# A helical minibinder on the loops of a DUF6088 protein

The starting design is a 63-residue helical minibinder that rests mainly on the loops of its target, a DUF6088 family protein from an unclassified Akkermansia.

Target sequence: MIYRIRGMGRGSVFSPLDFYDLGSRDAVASALKRLKQAGSIRHLARALYDFPKEDEVLGALDPELEVVIKALERRENMNIYPSEAYAAYGLGLTEQVPMNPVFVALRPMTVQCGVRTIKIRKAPVKILAIKSRVSMSVTQALKWIGPQQVNDDRISHLSLVLTEIQKAQLLKDIRYMPLNQHDVIRRIANVSR

Starting binder: MTEIDKVLRRIDYFLRNPGKASDEKIQLVADEARELAKREGSGRVIEAIAKLKRKYPDIIKEE

Co-folded model of the target and the binder:
Amino acid sequence: MIYRIRGMGRGSVFSPLDFYDLGSRDAVASALKRLKQAGSIRHLARALYDFPKEDEVLGALDPELEVVIKALERRENMNIYPSEAYAAYGLGLTEQVPMNPVFVALRPMTVQCGVRTIKIRKAPVKILAIKSRVSMSVTQALKWIGPQQVNDDRISHLSLVLTEIQKAQLLKDIRYMPLNQHDVIRRIANVSR
Amino acid sequence: MTEIDKVLRRIDYFLRNPGKASDEKIQLVADEARELAKREGSGRVIEAIAKLKRKYPDIIKEE
Repeated sequence: MIYRIRGMGRGSVFSPLDFYDLGSRDAVASALKRLKQAGSIRHLARALYDFPKEDEVLGALDPELEVVIKALERRENMNIYPSEAYAAYGLGLTEQVPMNPVFVALRPMTVQCGVRTIKIRKAPVKILAIKSRVSMSVTQALKWIGPQQVNDDRISHLSLVLTEIQKAQLLKDIRYMPLNQHDVIRRIANVSR
Repeated sequence: MTEIDKVLRRIDYFLRNPGKASDEKIQLVADEARELAKREGSGRVIEAIAKLKRKYPDIIKEE
């Protein structure tokens, strides 16, 4: 187990599920508990651990949020998508990282990682039919901003950062998005009506 | 890992992890960054300080 964790590197996040090829559920759980007690790994939340990066001034650093989410996707066997302010941040529509980031997925859950709350809300089934992660980020960010609050500068920004393939996929995914977003979506993809 | 790279990593950590550091640590790193920017003339460090001031305007005092 420790050899696998060192191979994943500092900053990695994992759950017991990542080690079930090495032993039984009970053996894996006991081994992770022993490694935590020895200080080799850190307990982040229920069934979630990391091998933290260290800083000379700051001490043990928190893991990157993206790495935590990828570990949760593996553990829960579902895709987890940025939502609200975090979706807008990922698209460059704000510089501010939210204190308590929000995501959407097939099943809801809340993960308390120290002072930070990761909230995963249940997405409507229609929205989960979206095939592009960029399309999902766009519709989630527009829902949070409000389509009427999306000015020309924001549309121009999104039109510049999306690739032609991503714009084409955005237009294919539009049928799964709220109707009040459709005019803004077409403008982002450079489609005049 | 250079002194510039370490300071930039710490500032980035504060920007990406709100609520994880005390005002005192943010001020300490900001002071280190300002001194480094003066000594090395680093545009990267100057820009990072500007981002940190925008995030924490009440903590980072203007010289």

The binder's first helix lies along the target's loop from Asp55 to Glu64, where acidic side chains mix with the hydrophobic Val57, Leu58 and Leu61. The binder loop that follows reaches the target's Asp62, Val97, Met99 and Val115, while the third helix meets the target's Glu95 and Gln96.

All structures and binding outcomes here come from computer predictions, not from measurements. Each variant is built on the best design so far, called the current lead, and compared with it.

## The first helix and the loop after it

What happens when the binder's arginine 10 goes to glutamate, proline 18 to arginine and lysine 20 to valine? Arg10 lies against the target's Asp55, Val57 and Leu58, forming a salt bridge with Asp55. Pro18 rests on the target's Val97 and Met99, and Lys20 touches Val115 and pairs with Asp62.

The calculation strongly disfavors this variant and finds no reliable way to dock it. Placing glutamate beside an acidic loop may contribute, but the substitutions cannot be judged separately here.

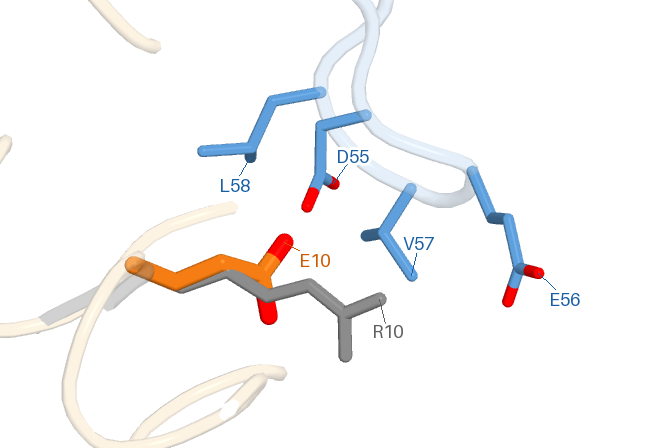
Arginine 10 to glutamate, overlaid on the lead's pose near target Asp55 to Leu58, with the old side chain gray, the new one orange and target residues blue. Each close-up shows one of several predicted models, with close polar atoms joined by dashes; the description keeps to bonds found in a majority of the models.

Can arginine 10 to isoleucine stand in for that residue's contacts with the target's Asp55, Val57 and Leu58? The variant is expected to be a much weaker binder, and its placement is uncertain. Isoleucine is hydrophobic enough for valine and leucine, but it probably lacks the reach and the charge to serve the aspartate too.

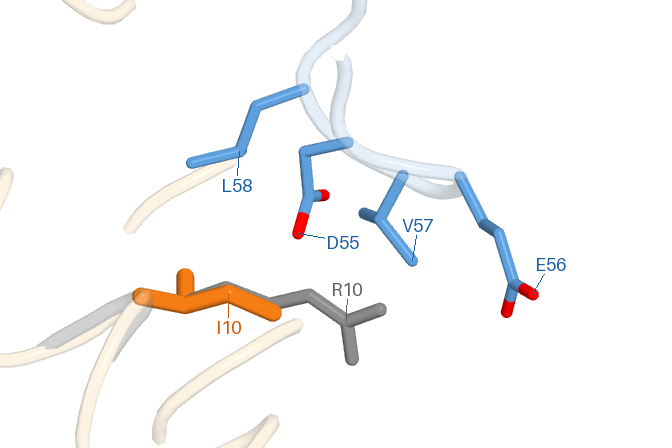
Arginine 10 to isoleucine, overlaid on the lead's pose beside target Asp55, Val57 and Leu58.

What about proline 18 to lysine, where the binder's loop sits on the target's Val97 and Met99? This is heavily disfavored, with no dependable complex predicted. Proline stiffens a loop and offers a compact nonpolar surface, and a flexible, charged lysine plausibly gives up both advantages.

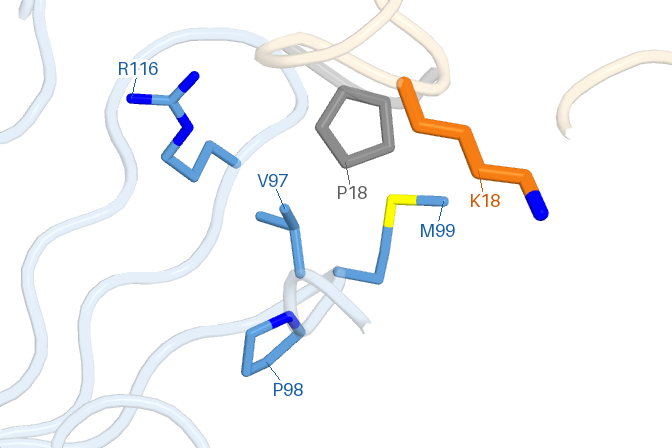
Proline 18 to lysine, with target Val97, Pro98, Met99 and Arg116.

How does arginine 9 to lysine fare, given that Arg9 only grazes the target's Glu54 and Asp55? The calculation predicts a much weaker binder and cannot settle on a pose. The charge is preserved and the original contacts are slight, so they do not explain the result.

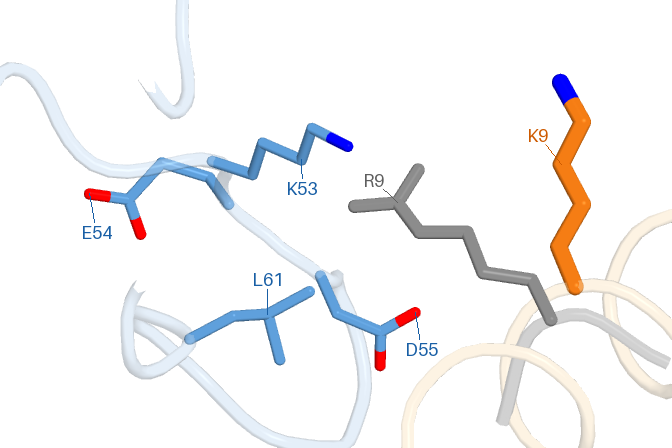
Arginine 9 to lysine, near target Glu54, Asp55 and Leu61.

And arginine 9 to glutamine, at the same lightly touching position? The calculation rates it about level with the current lead, which stays in place. Gln9 makes no lasting contact with the target. A positive charge therefore seems dispensable here, which makes the lysine result more puzzling.

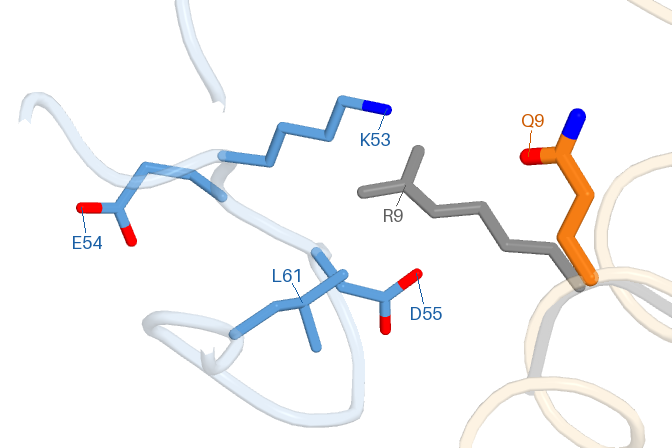
Arginine 9 to glutamine, near target Glu54, Asp55 and Leu61.

## Around the target's Leu58 and Asp62

What does valine 29 to aspartate do in the binder's second helix, where Val29 brushes the target's Val57 and Leu58? It is strongly disfavored, and no trustworthy pose emerges. A charge next to those nonpolar side chains may be costly, and aspartate is also a poor helix former.

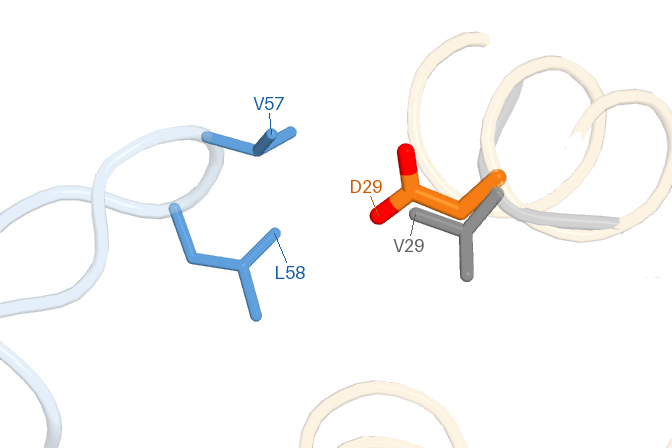
Valine 29 to aspartate, overlaid on the lead's pose by target Val57 and Leu58.

How does the first helix respond to tyrosine 13 to proline? Tyr13 lies across the target's Leu58, Leu61 and Asp62 and hydrogen bonds to the Asp62 backbone. Predicted binding is far weaker, with no clear docking position. Proline removes both the aromatic ring and the hydroxyl, and it probably distorts the helix as well.

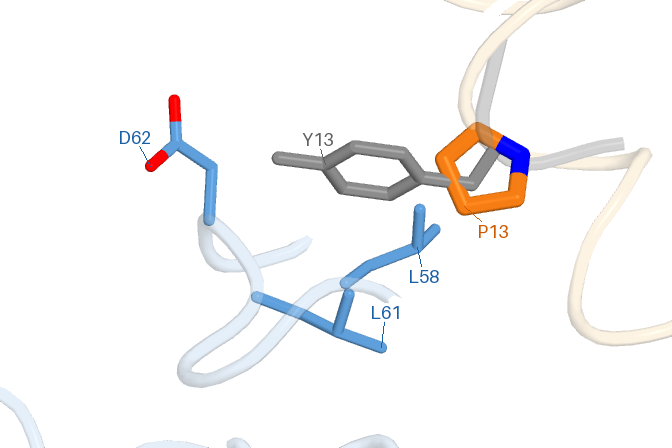
Tyrosine 13 to proline, overlaid on the lead's pose against target Leu58, Leu61 and Asp62.

What comes of lysine 20 to tyrosine, replacing the binder residue that touches the target's Val115 and forms a salt bridge with Asp62? The variant is expected to be a weaker binder, and the model is unsure where it sits. One possibility is that a bulky ring fits this loop position poorly.

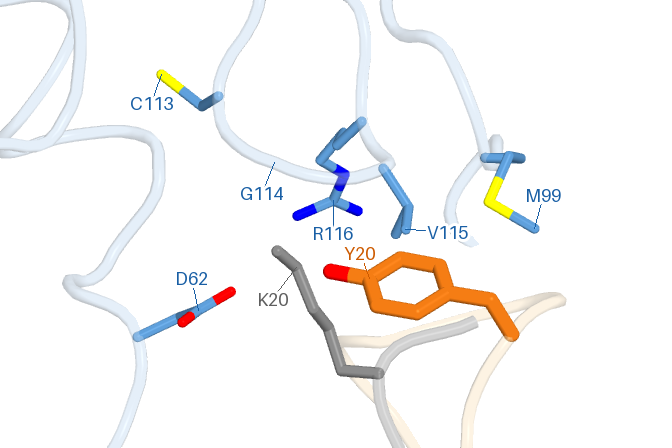
Lysine 20 to tyrosine, overlaid on the lead's pose near target Asp62, Met99, Val115 and Arg116.

## Along the binding face

Consider tyrosine 13 to arginine, leucine 15 to phenylalanine and proline 18 to glutamine: how do they act together? Tyr13 covers the target's Leu58, Leu61 and Asp62, Leu15 just reaches Val97, and Pro18 sits on Val97 and Met99.

The combination is heavily disfavored and yields no convincing complex. Polar side chains now occupy positions that faced hydrophobic surface, a plausible cause, though no single substitution can be blamed.

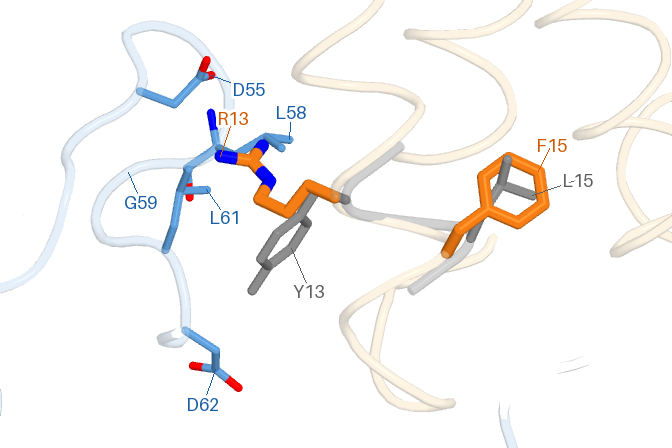
Tyrosine 13 to arginine and leucine 15 to phenylalanine, overlaid on the lead's pose near target Leu58, Leu61 and Asp62.

What if arginine 10 goes to glutamate, tyrosine 13 to valine and phenylalanine 14 to isoleucine? All the original residues meet the target's Leu58, with Arg10 also bridging to Asp55 and Tyr13 bonding to the Asp62 backbone.

A much weaker binder is expected, and its orientation is unresolved. The smaller, branched side chains probably cover Leu58 less well, while glutamate could repel Asp55. Their separate shares are unknown.

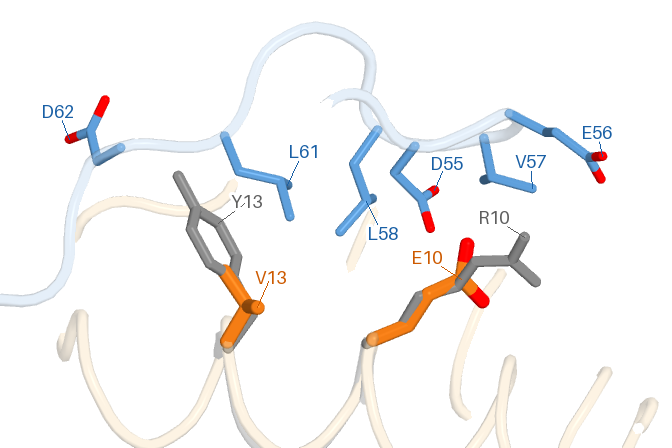
Tyrosine 13 to valine and arginine 10 to glutamate, overlaid on the lead's pose along target Asp55, Leu58, Leu61 and Asp62.

How about arginine 16 to lysine, leucine 28 to threonine and lysine 55 to leucine, spread across the binder's helices? Arg16 forms a salt bridge with the target's Glu64 and, through its backbone, a hydrogen bond with Arg116. Leu28 skims the target's Val57, and Lys55 hydrogen bonds to Gln96.

The calculation disfavors this set and leaves its pose in doubt. Leucine's side chain cannot bond to Gln96, and lysine may pair less well with Glu64, but neither effect is isolated.

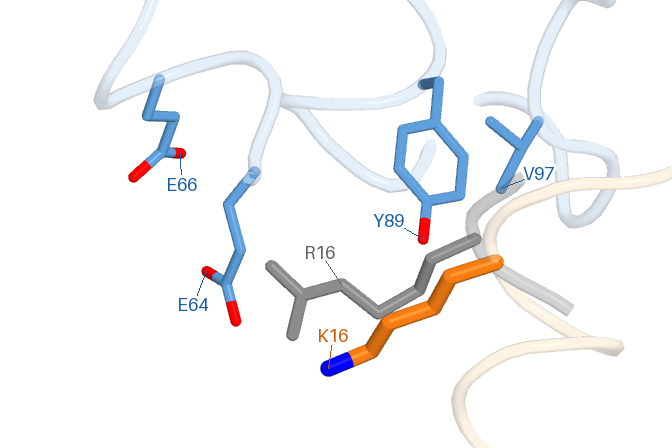
Arginine 16 to lysine, with target Glu64, Glu66, Tyr89 and Val97.

Does arginine 10 to tyrosine suit the spot where the binder meets the target's Asp55, Val57 and Leu58? It is predicted to bind far more weakly, without a credible pose. Tyrosine offers size and a hydroxyl but no positive charge. Every replacement tried here removes that charge, suggesting that the salt bridge to Asp55 matters.

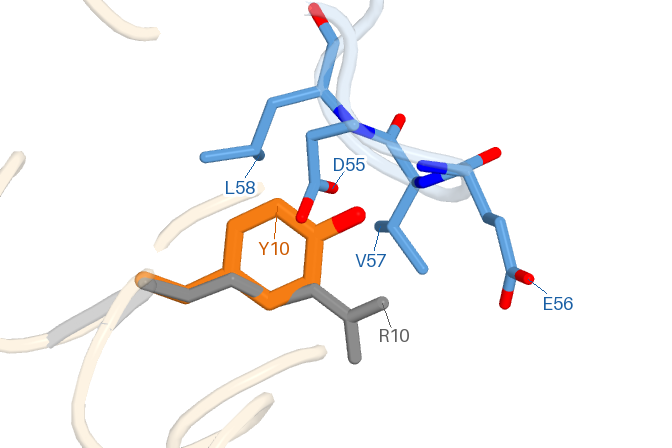
Arginine 10 to tyrosine, overlaid on the lead's pose beside target Asp55, Val57 and Leu58.

## The third helix and the loop before it

What follows from lysine 55 to arginine, at the binder position that hydrogen bonds to the target's Gln96? The calculation strongly favors it, and this variant becomes the current lead.

Arg55 keeps the hydrogen bond, presses against Gln96 and adds a hydrogen bond to the target's Val97 backbone. Elsewhere, the binder's Arg16 gains a salt bridge with the target's Glu66. Arginine's broad, flat tip carries more hydrogen bond donors than lysine's, which likely lets it engage neighboring parts of this loop at once.

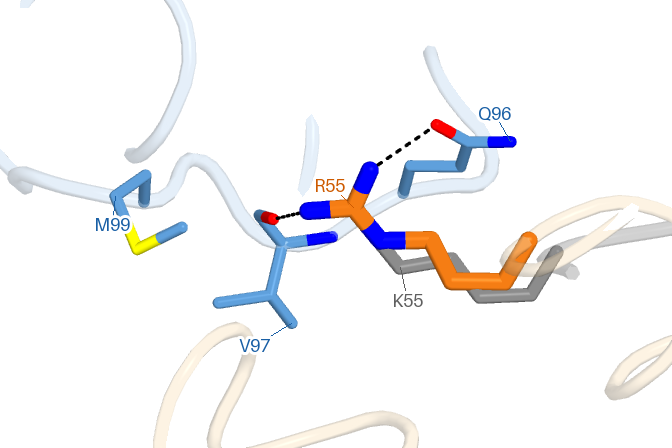
Lysine 55 to arginine, with target Gln96, Val97 and Met99.

With Arg55 carried forward, what is the effect of serine 42 to aspartate, in a binder loop with no stable target contact? This variant is expected to be a weaker binder than the current lead. Asp42 also stays clear of the target, so the interface contacts offer no explanation.

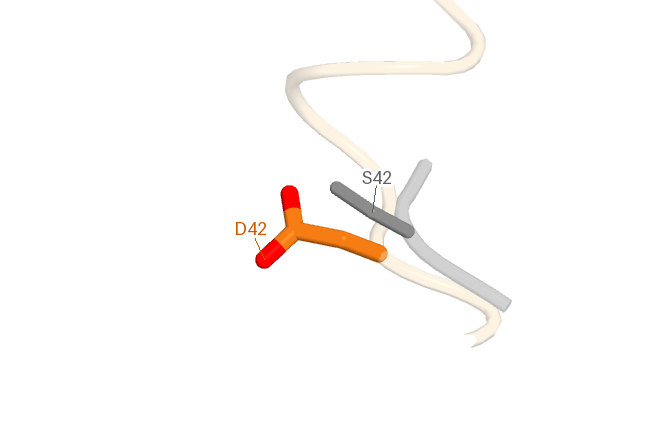
Serine 42 to aspartate, with no target residue near enough to show.

## The first helix and its surroundings

Where do lysine 6 to arginine, phenylalanine 14 to histidine and leucine 15 to threonine take the current lead? Lys6 forms a salt bridge with the target's Glu56, Phe14 rests on Leu58, and Leu15 lightly touches Val97.

The result is strongly disfavored, and the variant cannot be placed with confidence. Position 6 keeps its charge while positions 14 and 15 become more polar, so poorer hydrophobic packing is a reasonable but untested guess.

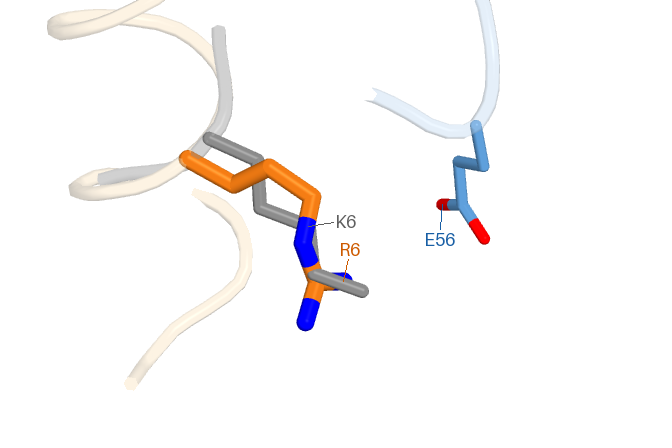
Lysine 6 to arginine, overlaid on the lead's pose next to target Glu56.

What do threonine 2 to serine, lysine 20 to glycine and glutamate 32 to glutamine do together? In the current lead, Lys20 lies against the target's Asp62 and forms a salt bridge with it, while Thr2 and Glu32 have no persistent target contacts. This variant is expected to be a much stronger binder and takes over as the current lead.

Gly20 only grazes Asp62, and Ser2 and Gln32 remain off the interface. The binder's Arg54 gains a backbone hydrogen bond to the target's Gln96. Meanwhile, Arg16 loses its links to the target's Glu66 and Arg116, and Arg55 loses its hydrogen bond to Gln96.

These contacts do not readily explain the gain. Glycine may let the loop settle differently, and Gln32 removes a negative charge from a binder facing acidic loops, but no substitution can be credited alone. The Lys20 salt bridge is evidently dispensable in this combination.

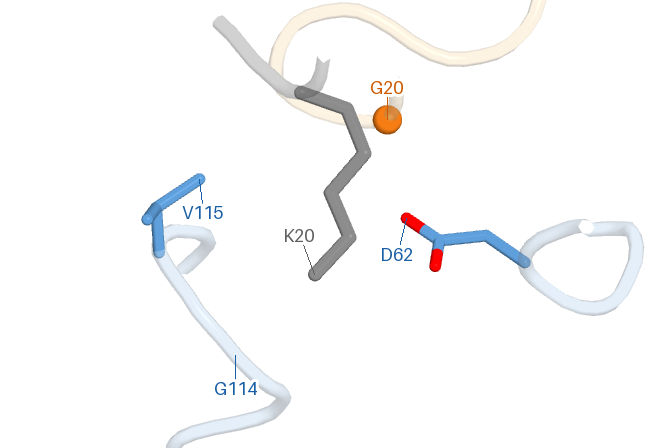
Lysine 20 to glycine, with target Asp62, Gly114 and Val115.

## What this target wants from a binder

The best design overall carries Ser2, Gly20, Gln32 and Arg55. The calculation favors it over the start by a wide margin and models its interface confidently.

Final binder: MSEIDKVLRRIDYFLRNPGGASDEKIQLVADQARELAKREGSGRVIEAIAKLKRRYPDIIKEE

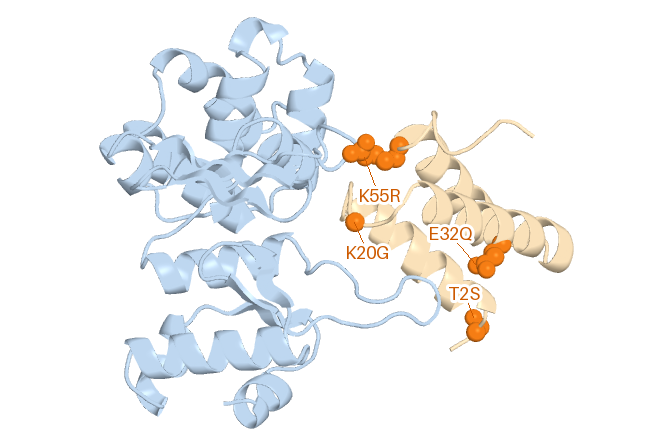
The final complex, with the target pale blue, the binder pale orange and side chains that differ from the start as orange spheres.

The predictions favor positive side chains facing the target's acidic loop. In the final model, the binder's Lys6 pairs with Glu56, Arg10 with Asp55 and Glu56, and Arg16 with Glu64. Arg10 has the clearest support, probably because it combines charge with packing against Val57 and Leu58. Arg9 also pairs with Asp55, although glutamine was tolerated there in the starting design.

Between those charges, the predictions favor hydrophobic cover. The binder's Tyr13 spans the target's Leu58 and Leu61 and bonds to the Asp62 backbone, while Phe14 and Lys25 also lie against Leu58. The compact Pro18 sits on the target's Val97, Met99 and Arg116.

On the third helix, the modelled preference is for arginine at binder position 55, resting on the target's Gln96 and bonding to the Val97 backbone. Beside it, the binder's Arg54 pairs with the target's Glu95. Binder position 20 can do without a side chain, at least alongside Ser2 and Gln32.

The calculations argue against removing the charge at binder position 10, putting proline at 13, lysine at 9 or 18, tyrosine at 20, or aspartate at 29 or 42. Combinations that shrink the aromatic residues at 13 and 14, or make them more polar, are also disfavored.